# Fitting a minibinder to a CS domain from Plakobranchidae

This site on a CS domain-containing protein from Plakobranchidae posed a mixed chemical problem. Hydrophobic side chains lay between acidic and basic ones, beside backbone groups available for hydrogen bonding, and a 71-residue helical binder had to accommodate them all. All structures and outcomes here were computed, and none was tested experimentally.

Target sequence: MTDKSGYKVLKRYLEASVPKSSLNQKVVTIELCCDKLEPSENRFLPKNGTCDVKFFPDCQSLQVDLVLKDREEMTKTKYTYKVRQLPGRIVPQNCTWTVLEGKILIKLCKEEENEDWTLAVSERGVDQVGSDESS

Starting binder: QSEEEIIRAMLEQMKENFAEALKRDPENADKLLDIFLERIDKLAAKFGMQEYARLYNKYKEKMFDLFDEAQ

Modelled complex:
Amino acid sequence: MTDKSGYKVLKRYLEASVPKSSLNQKVVTIELCCDKLEPSENRFLPKNGTCDVKFFPDCQSLQVDLVLKDREEMTKTKYTYKVRQLPGRIVPQNCTWTVLEGKILIKLCKEEENEDWTLAVSERGVDQVGSDESS
Amino acid sequence: QSEEEIIRAMLEQMKENFAEALKRDPENADKLLDIFLERIDKLAAKFGMQEYARLYNKYKEKMFDLFDEAQ
């Protein structure tokens, strides 16, 4: 698919991994891998694109929309990562993200800091709403 | 004037300056885009405020749109 500016538009999903040691901590880390990602100097925006991270007011969901433009290849890749329901509630205003070489780090501040998400994540993954349930 | 209003005004001025630069020097549009995107990134690093990330993203998209229109 090509947009009005002549960019070939590609749509991708980000692959997530969660350091298991963070699952019983106050702050849970989600790593979103993206090989082409380069950070800007501010460390929350990519060098050649945009990064929008939403921690929703329901305190249980988040969405990442990353757009990378390659002007030489005339491609625009839109990456998406969604969590419709986390294992527990978070405090959106205390959650953050950082753009690093090849990945985005999401830091989730639990509302109930003593909750252990290990079992929930091992059984259902980060998103407690499985793809089977959404279909 | 709130900090957000100050940042938005600076970003709006950068956008207007980019549009004017594109009109004056269209053959260097790629270099101009890189310069103005870097200016946004430096502003964001100076203020260091992730809560304004959507504002920075919005103006980066405006810069891309202006660049694309000039092509």

The binder's second and third helices and their connecting loop faced the target, spanning its hydrophobic Phe44, Leu45 and Trp97 and its basic Lys69 and Arg71.

## Aspartate 68 to histidine

In the model, changing aspartate 68 to histidine probably impaired recognition. On helix 3, the aspartate had touched target Ser5 and formed a salt bridge with Lys69. The mutant could not be placed reliably, perhaps because a largely neutral ring could not replace that charge.

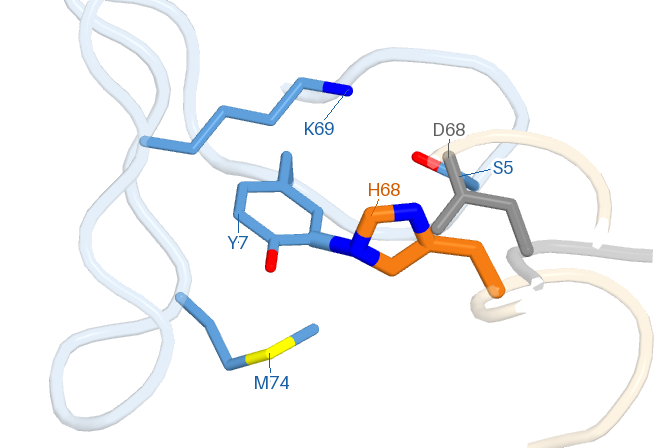
Aspartate 68 (gray) to histidine (orange), with target Ser5, Tyr7, Lys69 and Met74 in blue. Here and below, any dashes link polar atoms that lie close in one sampled model; the description keeps to bonds found in a majority of the models.

## Leucine 33 to tyrosine

The predicted consequence of leucine 33 to tyrosine was a loss in binding. The helix 2 leucine had rested against target Arg71. A larger ring may have fitted poorly there, although no dependable complex emerged to show it.

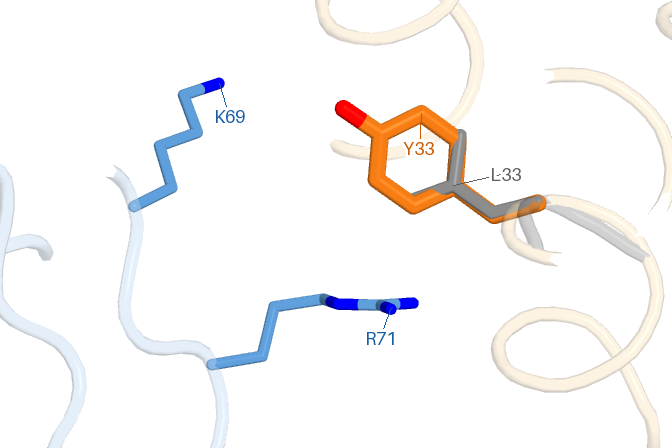
Leucine 33 to tyrosine, overlaid on the parent's pose beside target Lys69 and Arg71.

## Phenylalanine 64 to tryptophan

Changing phenylalanine 64 to tryptophan was expected to strengthen the complex. From helix 3, phenylalanine had contacted target Gly49 and Lys69, while tryptophan also reached Asn48 and Thr50. Its broader ring plausibly covered this surface better, although binder Arg54 and Glu61 lost packing contacts. The mutant became the parent sequence.

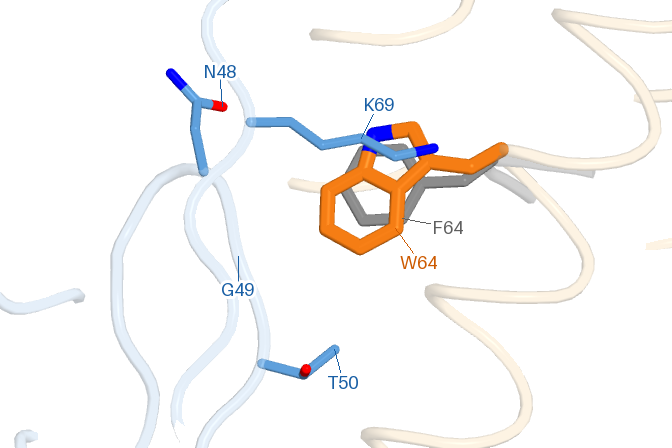
Phenylalanine 64 to tryptophan, with target Asn48, Gly49, Thr50 and Lys69.

## Aspartate 30 to asparagine and tyrosine 56 to phenylalanine

Together, aspartate 30 to asparagine and tyrosine 56 to phenylalanine improved predicted affinity. On helix 2, position 30 kept its backbone hydrogen bond with target Arg71 and exchanged its salt bridge for another hydrogen bond. On helix 3, removing the hydroxyl left the ring against target Leu45 but no longer against Phe44. A less polar ring may have suited that hydrophobic neighbor, but neither replacement was tested alone. Both were carried forward.

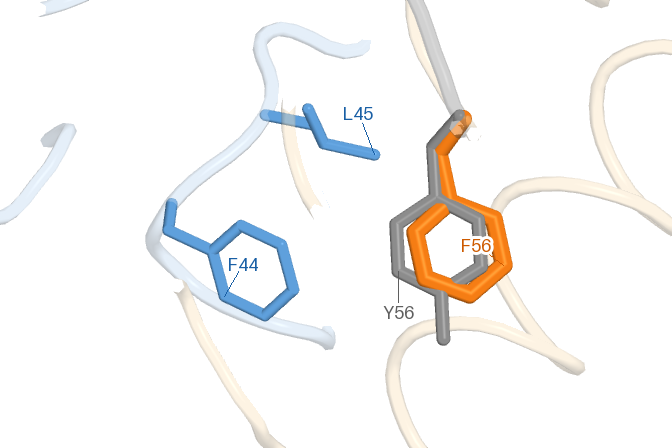
Tyrosine 56 to phenylalanine, with target Phe44 and Leu45.

## Aspartate 68 to proline

Applied to the parent sequence, aspartate 68 to proline disfavored modeled binding. Contacts with target Ser5 and Lys69 disappeared, and binder Phe67 came away from target Arg71. Proline removed the charge and may also have distorted the end of helix 3.

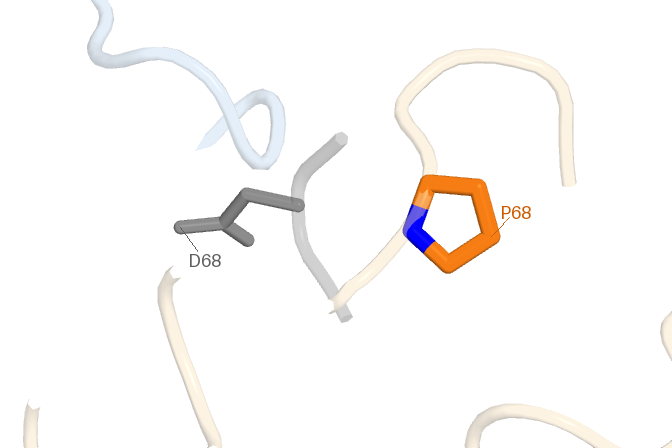
Aspartate 68 to proline, with the parent binder overlaid on the mutant's pose.

## Alanine 53 to tryptophan and tryptophan 64 to aspartate

The pairing of alanine 53 to tryptophan with tryptophan 64 to aspartate was notable for greatly impairing predicted binding. The small helix 3 alanine had fitted against target Phe44 and Trp97, and binder Trp64 had covered the surface around target Gly49. No credible arrangement was found. Crowding at one position or lost aromatic coverage at the other could have been responsible.

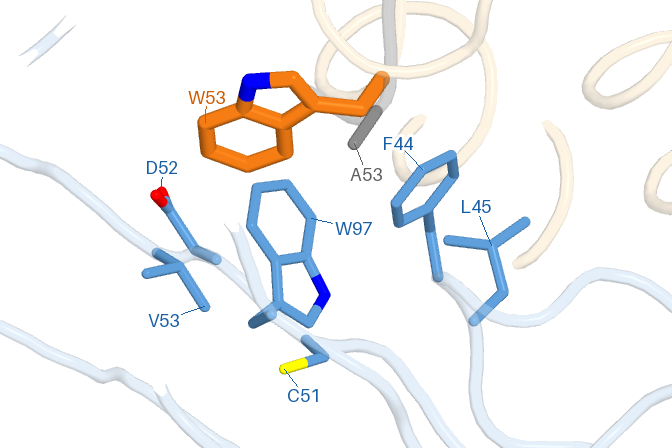
Alanine 53 to tryptophan, with target residues including Phe44, Leu45 and Trp97.

## Asparagine 30 to glutamine

According to the model, asparagine 30 to glutamine probably impaired recognition severely. Both hydrogen bonds with target Arg71 gave way to simple packing, and binder Leu33 lost contact with that arginine. Because the amide was retained, the extra methylene was the likely problem.

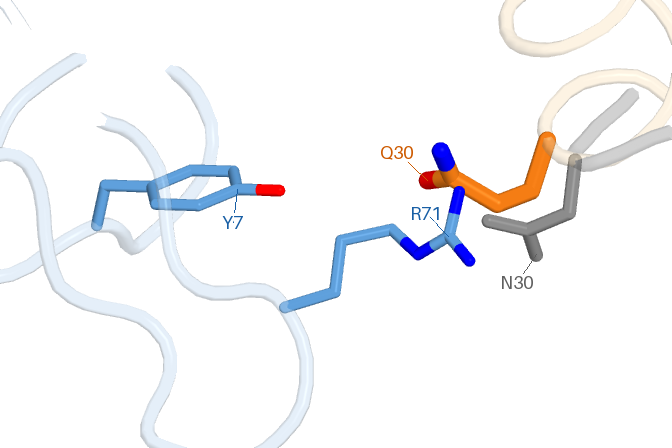
Asparagine 30 to glutamine, with target Tyr7 and Arg71.

## Aspartate 34 to valine and glutamine 50 to methionine

For aspartate 34 to valine with glutamine 50 to methionine, the computed result was a large loss in binding. The helix 2 aspartate had paired with target Arg71. The loop glutamine had touched target Phe44, Thr96 and Trp97 and hydrogen-bonded to the Trp97 backbone. The mutant's placement was uncertain. Nonpolar side chains presumably could not supply either polar interaction, but their separate costs remained unknown.

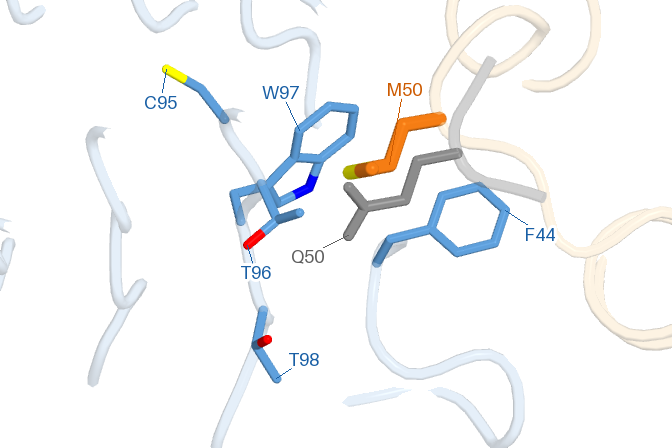
Glutamine 50 to methionine, with target residues including Phe44, Thr96 and Trp97.

## Leucine 33 to arginine

Changing leucine 33 to arginine was expected to weaken the complex greatly. A positive charge now sat beside target Arg71, where leucine had offered a nonpolar surface. Binder Asn30 lost a hydrogen bond to that arginine and Asp34 lost its salt bridge, suggesting that repulsion disrupted the whole cluster.

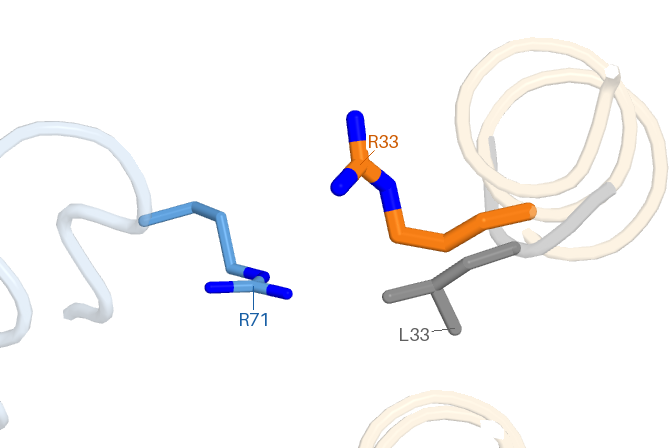
Leucine 33 to arginine, with target Arg71.

## Alanine 44 to tryptophan

Changing alanine 44 to tryptophan sharply lowered predicted affinity. The helix 2 alanine had touched target Asn42 and Phe44, and tryptophan added a hydrogen bond to Asn42 and contact with Leu45. However, binder Asp41 lost its backbone hydrogen bond with target Asn42, and binder Gln50 shifted its bonding from target Trp97 to Cys95 and Thr96. The bulky ring apparently gained contacts at its neighbors' expense.

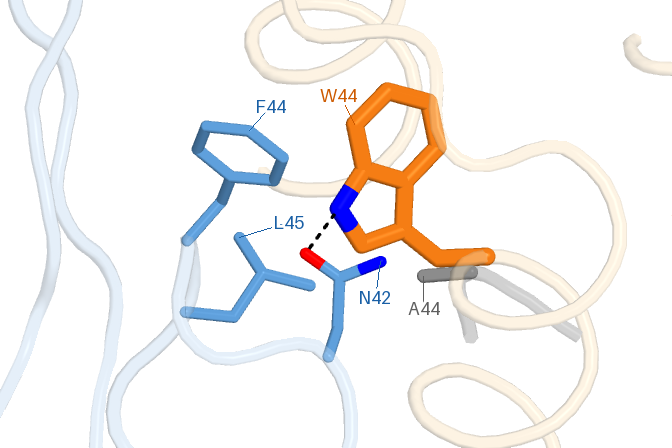
Alanine 44 to tryptophan, with target Asn42, Phe44 and Leu45.

## Lysine 42 to aspartate

Introduced into the parent sequence, lysine 42 to aspartate disfavored computed binding. The helix 2 lysine had only grazed target Glu41. Aspartate made no lasting contact, and binder Ala45 also parted from that glutamate. Another acid may have been unwelcome near an acidic loop residue.

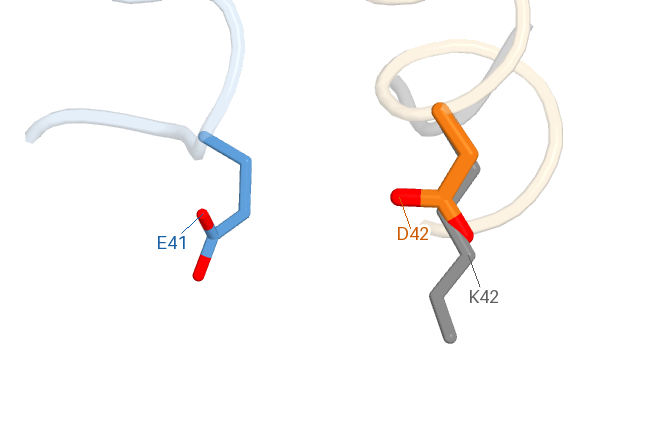
Lysine 42 to aspartate, with target Glu41.

## Phenylalanine 47 to proline

Phenylalanine 47 to proline was notable for improving predicted binding. Neither residue steadily touched the target from this loop position. Elsewhere, binder Gln50 exchanged packing for a hydrogen bond with target Thr96, binder Phe56 reached target Phe44, and binder Arg54 lost its salt bridge with target Asp52. Proline may have acted indirectly by constraining the loop. This mutant became the parent sequence.

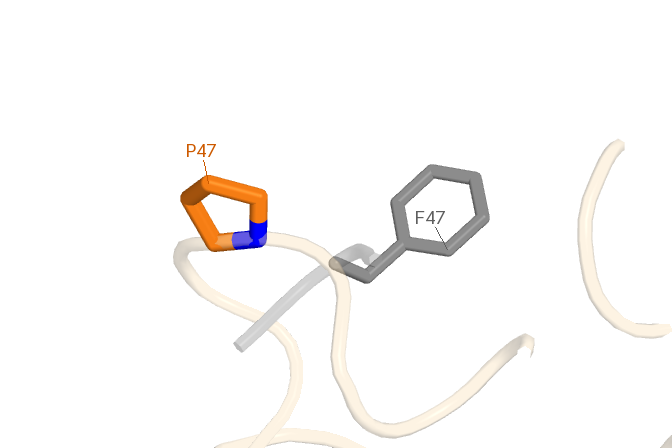
Phenylalanine 47 to proline, with the earlier binder overlaid on the mutant's pose.

## Lysine 42 to isoleucine and alanine 53 to lysine

In the model, lysine 42 to isoleucine with alanine 53 to lysine probably damaged recognition severely. The original lysine had contacted target Glu41, and the alanine had sat against target Phe44 and Trp97. The mutant gave no trustworthy complex. A long, charged side chain beside those rings was a plausible cause, though not an isolated one.

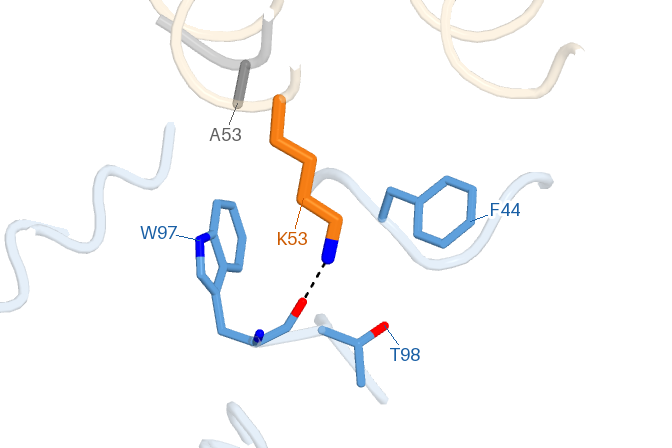
Alanine 53 to lysine, with target Phe44, Trp97 and Thr98.

## Aspartate 68 to glutamate

Changing aspartate 68 to glutamate was expected to strengthen the complex. The side chain still lay against target Ser5 and Tyr7, but its hydrogen bond moved from Tyr7 to Ser5 and its salt bridge from Lys69 to Lys76. Binder Trp64 also gained contact with target Tyr7. Keeping the charge while extending its reach apparently outweighed the nearness of target Asp3. The replacement was kept.

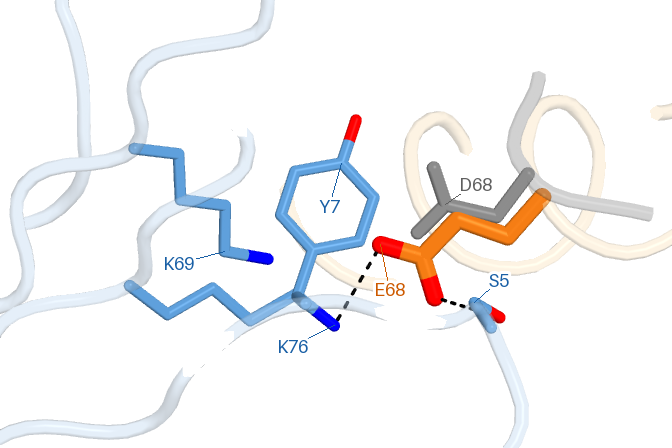
Aspartate 68 to glutamate, with target Ser5, Tyr7, Lys69 and Lys76.

## Lysine 60 to leucine

The predicted consequence of lysine 60 to leucine was a large loss in binding. From helix 3, lysine had hydrogen-bonded to the backbone of target Pro46 and Gly49. Leucine's side chain offered no donor, which may explain why the mutant could not be positioned with confidence.

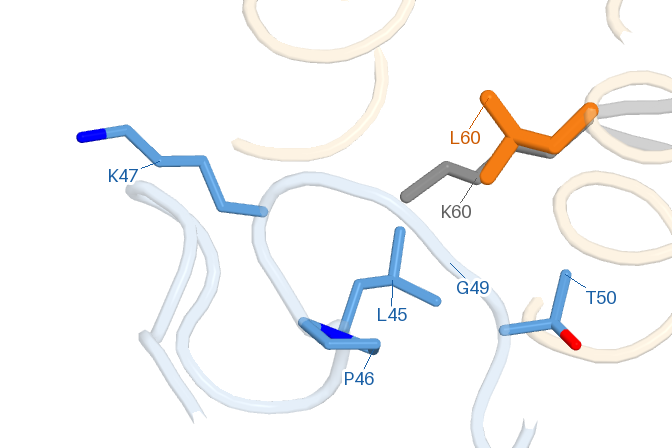
Lysine 60 to leucine, with target residues including Pro46, Gly49 and Thr50.

## Isoleucine 40 to leucine

Changing isoleucine 40 to leucine left predicted affinity about the same. The helix 2 isoleucine had made no persistent target contact, and leucine only brushed target Leu45, seemingly too lightly to matter. The parent sequence kept isoleucine.

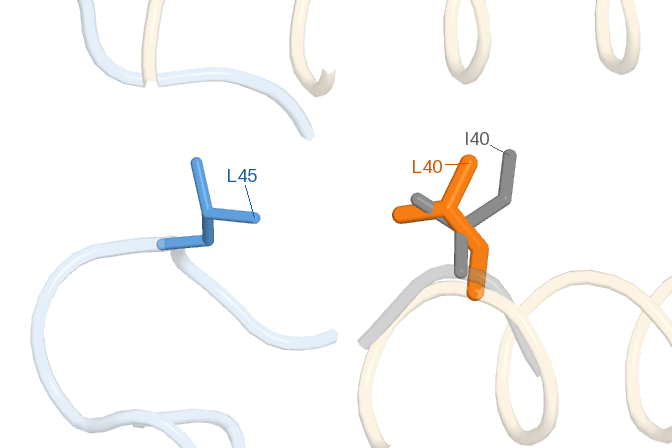
Isoleucine 40 to leucine, with target Leu45.

## Lysine 60 to isoleucine

Applied to the parent sequence, lysine 60 to isoleucine disfavored modeled binding. Isoleucine leaned on target Thr50, but the bonds to Pro46 and Gly49 vanished, and binder Phe56 left target Leu45. As with leucine, a nonpolar side chain seemed a poor substitute for a hydrogen-bond donor.

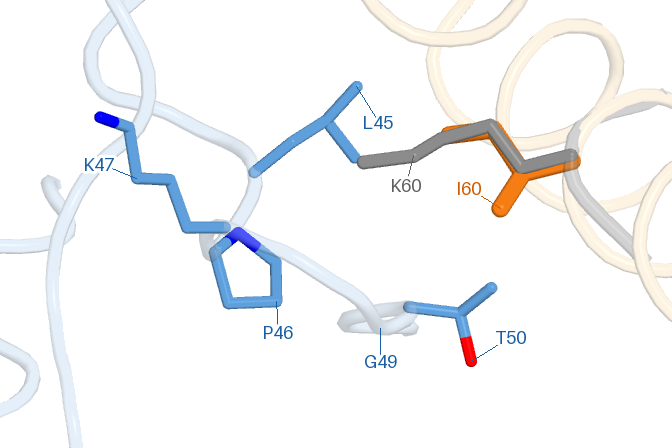
Lysine 60 to isoleucine, with target residues including Leu45, Pro46, Gly49 and Thr50.

## The combined replacements

The best design carried Asn30, Pro47, Phe56, Trp64 and Glu68. Its interface was confidently modeled, and its predicted binding was far better than the starting binder's.

Final binder: QSEEEIIRAMLEQMKENFAEALKRDPENANKLLDIFLERIDKLAAKPGMQEYARLFNKYKEKMWDLFEEAQ

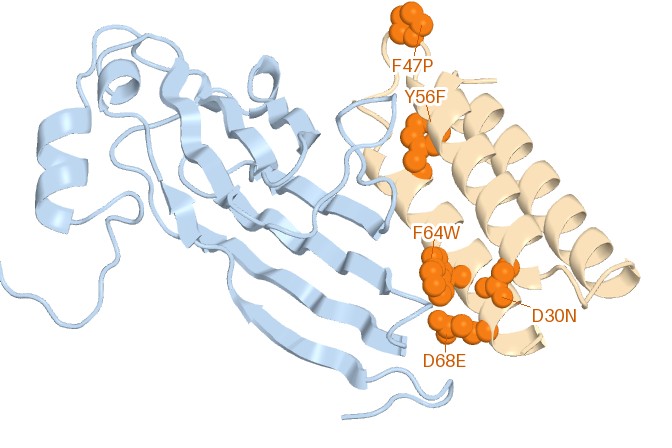
The final complex, with the target pale blue, the binder pale orange and the replaced side chains as orange spheres.

Around target Arg71, the predictions favored a short hydrogen-bonding side chain at binder position 30, leucine at 33 and, less certainly, an acid at 34. On helix 3 they favored lysine at 60 for the target backbone, a broad aromatic ring at 64 and a long acid at 68. Target Phe44 was best met by alanines at 44 and 53, glutamine at 50 and phenylalanine at 56, with proline at 47 in the connecting loop, although the evidence for 50, 53 and 56 came only from paired replacements.

The predictions disfavored extra length at 30, positive charge or a large ring at 33, an acid at 42, bulk at 44, nonpolar residues at 60 and loss of the acid at 68.